Scientist: An exposed phenylalanine stands out on a helical patch of our target, a ferritin from Atopobiaceae, with charged side chains to one side and small or polar ones to the other.

The target sequence is: MTMAEKAEEVYDLLNRQINEELYSAYLYLTFADYYDERGLKGYANWYMVQVQEELAHAKILRRFLLDHDYSVKMFAIAEPDLEFDSDLAPLKAGLAHEKYITDCINKCYSAAAGIADWRTVKLLDWYIQEQGEEETNASDLIKDYELFGTSPQGLYALDQSYLNRTFVAPTMAM

The starting minibinder, 67 residues long, is: DLEELERQLRRAERLYRFFRRQYEEHKREYGDSDDDPELKVLRFNMRVVEEIMEEIREKIEEAKRRQ

The two are predicted to dock like this:
Amino acid sequence: MTMAEKAEEVYDLLNRQINEELYSAYLYLTFADYYDERGLKGYANWYMVQVQEELAHAKILRRFLLDHDYSVKMFAIAEPDLEFDSDLAPLKAGLAHEKYITDCINKCYSAAAGIADWRTVKLLDWYIQEQGEEETNASDLIKDYELFGTSPQGLYALDQSYLNRTFVAPTMAM
Amino acid sequence: DLEELERQLRRAERLYRFFRRQYEEHKREYGDSDDDPELKVLRFNMRVVEEIMEEIREKIEEAKRRQ
């Protein structure tokens, strides 16, 4: 396989990653709706902010590919097929999903580094750092639920604390 | 164990400080009225977290007695 063919494979992986980030947004919409129906508006807000962050992650990848003369393709977004039998369940599904996305990003990173595509590696350094924060945030949601969420009063207080989260558009220096 | 209980206490203290900051900010902006529904909710939430902190502190004291 030539270096040109290997470089195109890296961009193909990034293009598929756009779809993974869009799926993440779609998945977190499902979580937001679950919590809204439960009357947990703080959790619903938390995941609506997360929807916006995942859309931004997709947009950054899309912009990068367009700026490097790659023809971006939009693949079908899978339907989230999860059923939740507890208020803890979406939190755990979220952590598992973020670990999956981290694995996807690691694969993109390894492919780019393997051909010395340092410009792509620089982009992905930001995603690696972002995934560390995503996993920490997802884990903290679980820990806080387990500590405070076992009584109706504790869950109410915890939920109220999530109402203040707001979306801040990411800024990348490329 | 005692280390886990101390971690839980620190998490509860952080949540308490979050509500306390919200309470003080609201008072600063809108004044301190006993009938303010936002201040009532914030006081309720602080009370709930205080009760959880008290429960954790009791468990910490019991764990220390077992050492």

How do they meet?

Colleague: Every structure and every change in binding here is computed from a model, not measured. On the binder's first helix, Gln8, Ala12 and Leu15 cover the target's Leu147 and that phenylalanine, Phe148, while Arg11 reaches its Asp140 and Asp144. Further along, binder Phe18, Phe19 and Gln22 face the target between Ala157 and Asn164. The binder's second helix lies against the target's Phe148, Gln153 and Tyr156.

Scientist: Call the best design at any moment the parent. What does F19K, in the binder's first helix, do?

Colleague: The modelled interaction gets much weaker. Phe19 rests against the target's Ala157, Gln160 and Ser161, whereas the lysine mutant cannot be placed reliably on the target. A flexible, charged side chain is probably a poor substitute for a ring over alanine's small nonpolar surface. The parent stays.

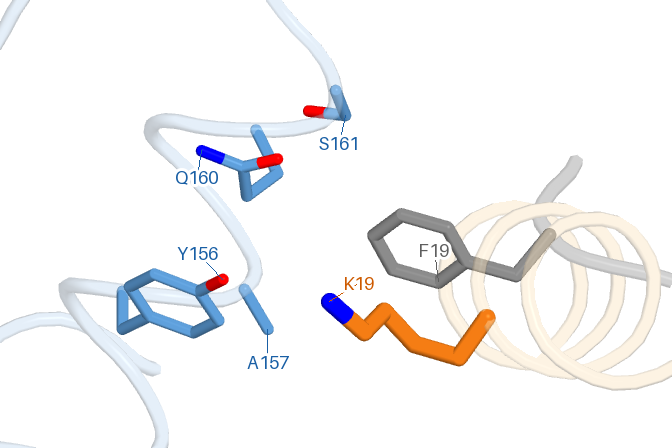
F19K beside target Tyr156, Ala157, Gln160 and Ser161, with the old side chain gray, the new one orange and target residues blue. Dashes in these pictures mark polar contacts in a single prediction; the discussion ignores those that don't recur across predictions.

Scientist: And F19H, at the same position?

Colleague: That makes the modelled interaction much stronger, and this mutant becomes the parent. His19 gives up the contacts with target Gln160 and Ser161, but stays against Ala157 and forms a hydrogen bond to its backbone. Binder Leu15 also picks up target Leu158. Comparing the three side chains, I infer that this spot suits a compact ring that can donate a hydrogen bond without needing to carry a charge.

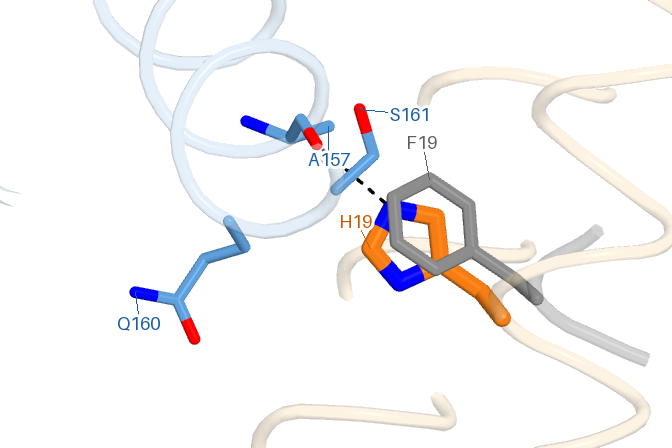
F19H with target Ala157, Gln160 and Ser161.

Scientist: What about Q8M in the first helix together with N45K in the second?

Colleague: The predicted interaction is far weaker, so neither is kept. In the parent, Gln8 touches target Leu147, and Asn45 sits against target Tyr156 and Ala157. The mutant has no trustworthy bound arrangement to compare. Lysine may be too long or too charged for asparagine's place, but the two swaps cannot be separated.

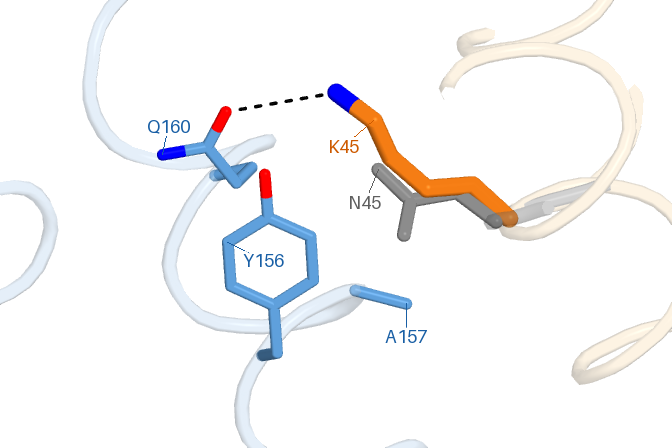
N45K with target Tyr156, Ala157 and Gln160.

Scientist: Take D1N, at the binder's amino terminus, with F18Y in the first helix.

Colleague: The modelled interaction is about unchanged, and the parent stands. Position 1 has no lasting contact with the target either way. Tyr18 keeps phenylalanine's contacts with target Ser161 and Asn164, and also lies against Gln160, hydrogen bonding to its backbone. That extra bond brings no evident gain in this pair.

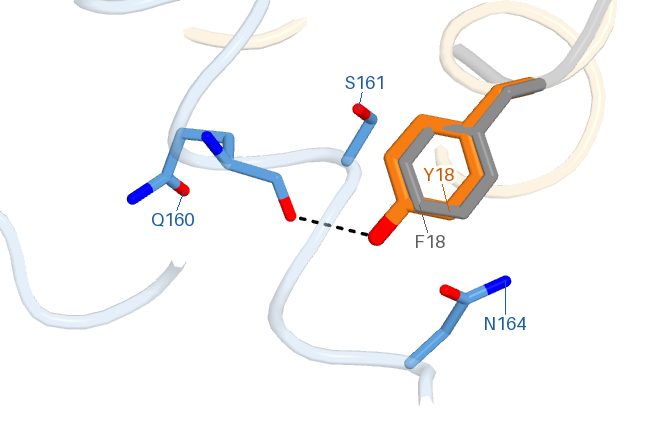
F18Y with target Gln160, Ser161 and Asn164.

Scientist: Suppose F18Y comes with L15E instead, about a helical turn away.

Colleague: Then the modelled interaction weakens sharply, and the pair is dropped. Leu15 normally nestles against target Phe148 and Leu158, but this mutant's placement is too uncertain to give contacts. Since tyrosine is tolerated in the previous mutant, suspicion falls on glutamate. Burying a carboxylate among hydrophobic side chains strips away its water without supplying a partner.

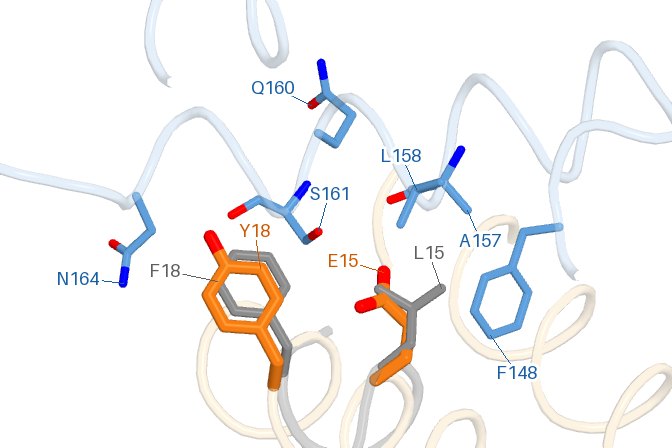
L15E and F18Y laid onto the earlier design's pose, with target Phe148, Ala157, Leu158, Gln160, Ser161 and Asn164.

Scientist: What does F18Y do by itself?

Colleague: It leaves the predicted strength essentially level, so the parent keeps Phe18. The ring still meets target Ser161 and Asn164, and tyrosine adds hydrogen bonds to Asn164 and the Gln160 backbone. These may merely replace bonds to water. The result also supports L15E as the source of the preceding loss.

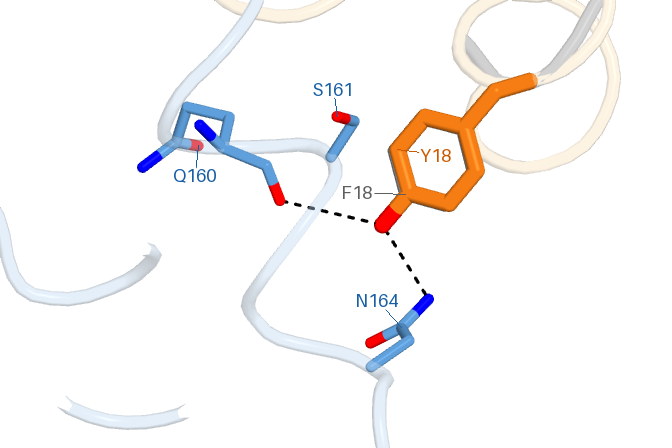
F18Y alone, beside target Gln160, Ser161 and Asn164.

Scientist: How does R11A, earlier in that helix, fare?

Colleague: The modelled interaction gets weaker, and arginine stays. Arg11 forms salt bridges with target Asp140 and Asp144 and lies along Lys143 and Leu147, despite sharing that lysine's positive charge. Alanine touches only target Phe148. Binder Arg7 now bridges to Asp144 and meets Lys143, while binder Val41 loses target Tyr156. Apparently the neighbouring arginine cannot fully replace one that reaches both aspartates.

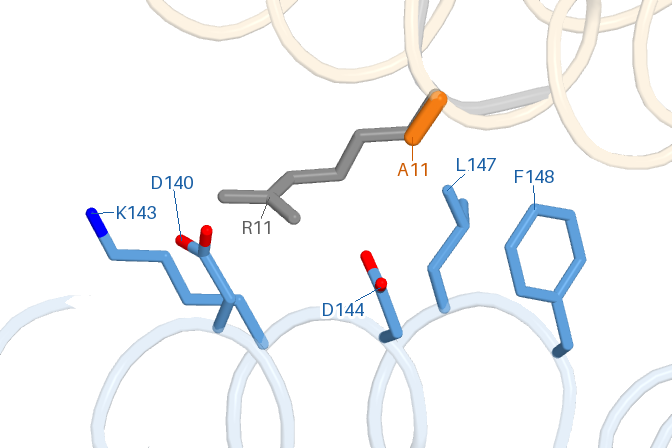
R11A with target Asp140, Lys143, Asp144, Leu147 and Phe148.

Scientist: Now consider R14K and F18Y in the first helix, with V48T and E50R in the second.

Colleague: Together they strengthen the modelled interaction, and all four pass into the new parent. Arg14 only grazes target Asp144, and Lys14 has no persistent contact. Tyr18 stays against target Ser161 and Asn164, adding a hydrogen bond to the latter. Thr48 meets target Gln153 as valine does, and position 50 remains off the interface.

Threonine may suit that polar neighbour, and E50R makes the binder more positive, which could help against an acidic target. Still, the contacts single out no cause, and F18Y alone is neutral.

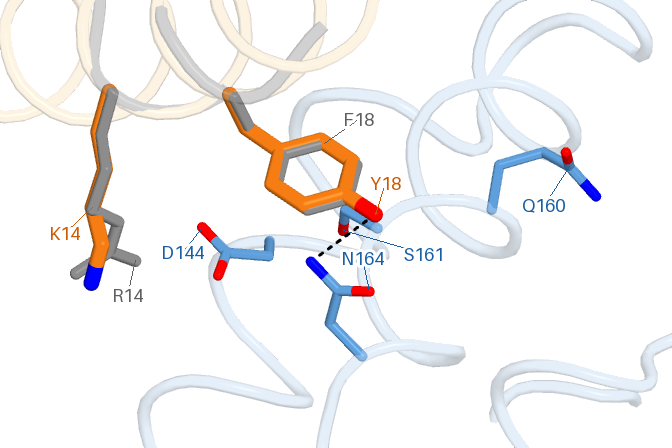
F18Y and R14K with target Asp144, Gln160, Ser161 and Asn164.

Scientist: What happens with Q8P, R11A, A12S and Y18M, all in the first helix?

Colleague: A weaker interaction is predicted, so the parent is retained. Pro8 still touches target Leu147, and Ser12 still touches target Phe148. Ala11 trades arginine's contacts, including its salt bridges, for Phe148, while binder Arg7 reaches target Asp140 and Lys143. Met18 keeps target Ser161 but loses Asn164. R11A is already unfavorable alone, and proline tends to disturb helices, but each swap's share is unknown.

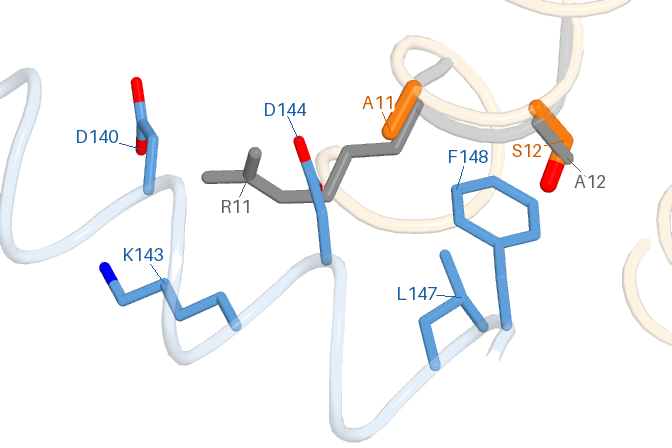
R11A and A12S with target Asp140, Lys143, Asp144, Leu147 and Phe148.

Scientist: And the second-helix neighbours V41K and L42A?

Colleague: With those the modelled interaction gets stronger, and both carry forward. Lys41 leans on target Tyr156, as valine does, and position 42 makes no regular target contact before or after. Lysine's long chain can lie across an aromatic ring while leaving its charge in water, which may help. The unchanged contacts don't explain the gain, though, and neither swap is tested alone.

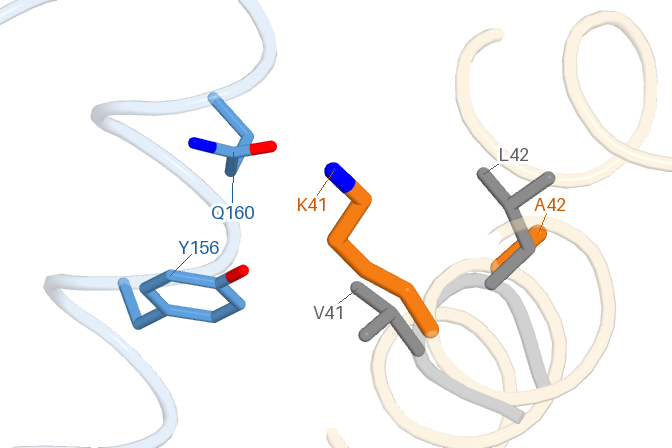
V41K and L42A with target Tyr156 and Gln160.

Scientist: What comes of E58R, a charge reversal late in the second helix?

Colleague: The modelled interaction hardly moves, and the swap is left out. Neither glutamate nor arginine engages the target from there, so adding positive charge just anywhere seems insufficient.

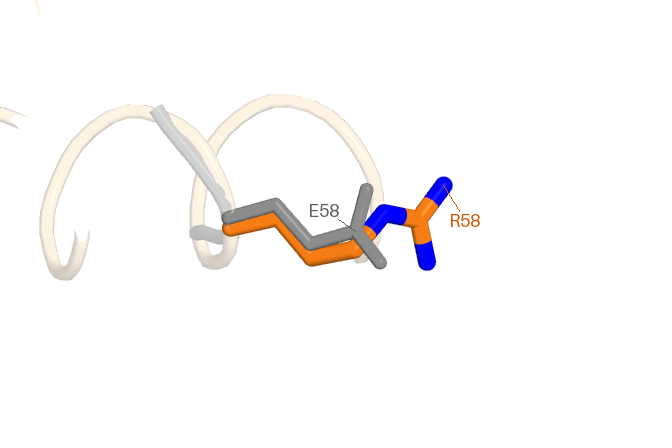
E58R, with no target residue near enough to draw.

Scientist: How about D34P, in the loop between the binder's helices?

Colleague: Predicted binding stays much the same, so Asp34 remains. Proline can stiffen a loop, but neither residue holds a contact with the target, and any stiffening brings no visible benefit.

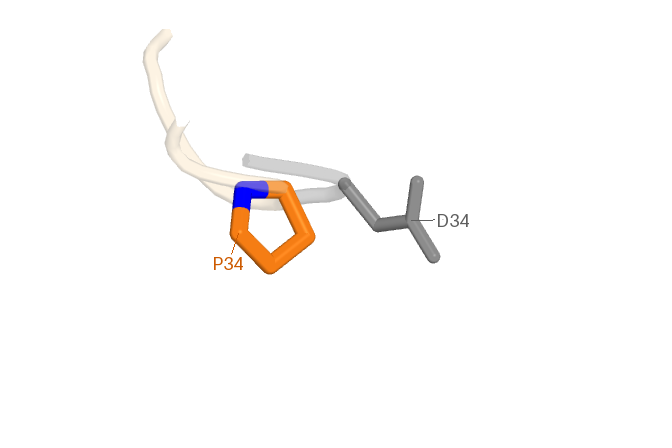
D34P, with no target residue close enough to show.

Scientist: Consider R11H and Y18W in the first helix, plus F44K and I52K in the second.

Colleague: The modelled interaction becomes far weaker, and none is adopted. His11 touches target Asp140 and Asp144 and hydrogen bonds to the latter, but arginine's salt bridges are gone. Trp18 covers target Gln160, Ser161 and Asn164 without the bond that Tyr18 makes to the Gln160 backbone in this parent. Lys44 only brushes target Gln153, where Phe44 sits against it. Lys52 puts a charged side chain against target Leu147 and Phe148, replacing isoleucine's nonpolar contact with Phe148.

New salt bridges, from binder Glu4 to target Lys143 and binder Arg7 to target Asp140, do not rescue it. Losing Arg11 and bringing charge to the hydrophobic patch are plausible causes, though this mutant isolates neither.

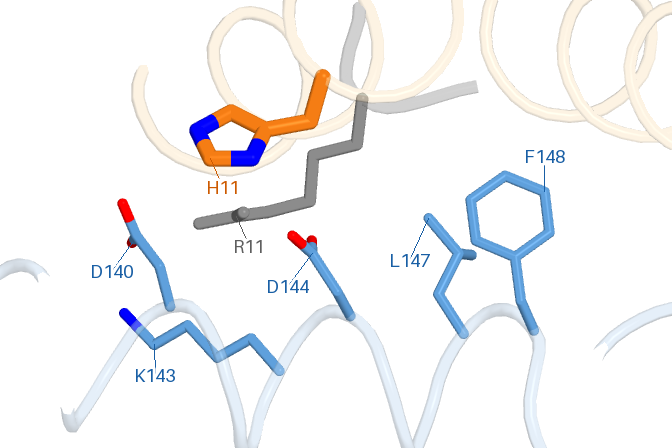
R11H with target Asp140, Lys143, Asp144, Leu147 and Phe148.

Scientist: What of D1N with E3A, at the beginning of the binder?

Colleague: There is no real change in the modelled interaction, and the parent stays. Both swaps remove a negative charge, but the old and new side chains alike lack a stable contact with the target.

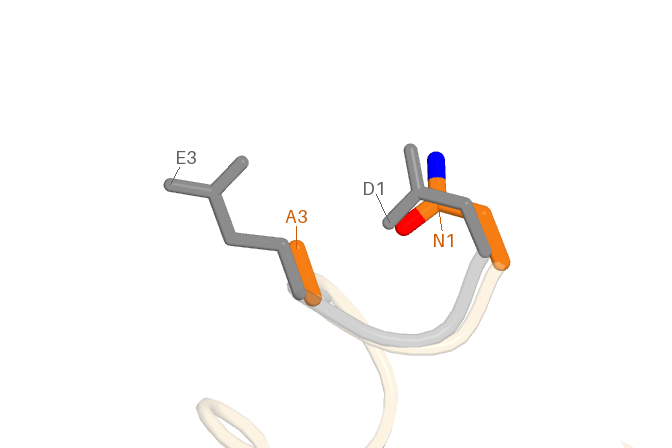
D1N and E3A, with no target residue within drawing range.

Scientist: And E13Q in the first helix, combined with E58R in the second?

Colleague: The predicted interaction holds about steady, so neither is taken up. Although position 13 lies among the binder's interface residues in sequence, neither glutamate nor glutamine settles against the target, presumably because the helix turns it away. Position 58 again stays clear.

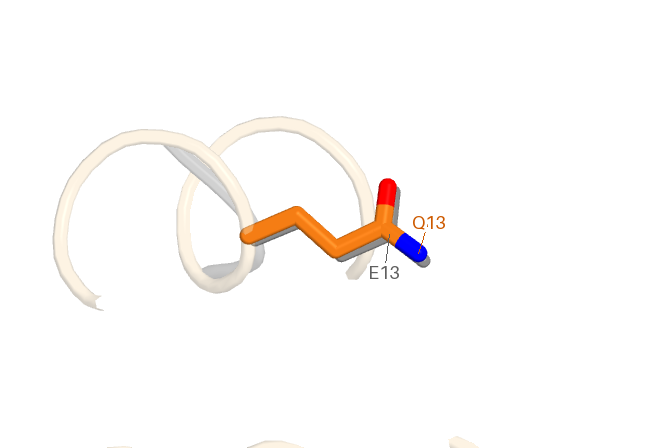
E13Q, with no target residue near enough to appear.

Scientist: Which design comes out best overall?

Colleague: The one carrying R14K, F18Y, F19H, V41K, L42A, V48T and E50R. Its modelled interaction is much stronger than the starting design's, and its interface is predicted with confidence.

Its sequence is: DLEELERQLRRAEKLYRYHRRQYEEHKREYGDSDDDPELKKARFNMRTVREIMEEIREKIEEAKRRQ

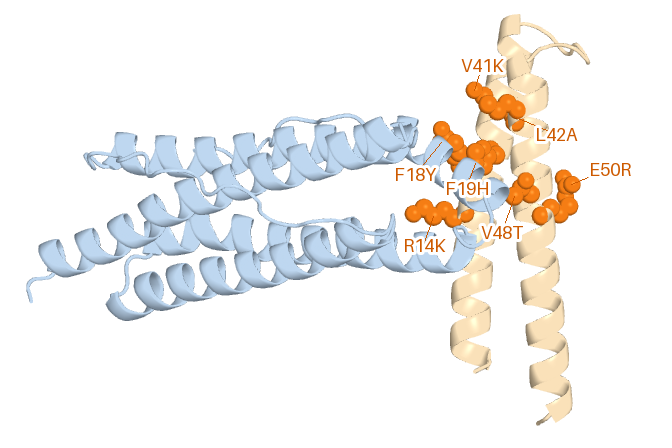
The whole final complex, with the target pale blue, the binder pale orange and side chains that differ from the start as orange spheres.

Scientist: So what does this target want from a binder?

Colleague: The predictions favor histidine at binder position 19, bonded to the backbone of target Ala157, which is the only gain traced to a single swap. They favor arginine at 11, spanning target Asp140 and Asp144, and nonpolar cover for target Phe148 from Ala12, Leu15 and Ile52, with the clearest evidence for Leu15. At binder position 18, phenylalanine and tyrosine serve about equally.

On the second helix, the favored design sets Lys41 and Asn45 against target Tyr156, and Phe44 and Thr48 against target Gln153, though these positions are only varied in combinations. The predictions argue against lysine at 19, glutamate at 15 and alanine at 11, and more tentatively against lysine at 44, 45 or 52. Mutants altered only away from the interface leave predicted binding about where it is.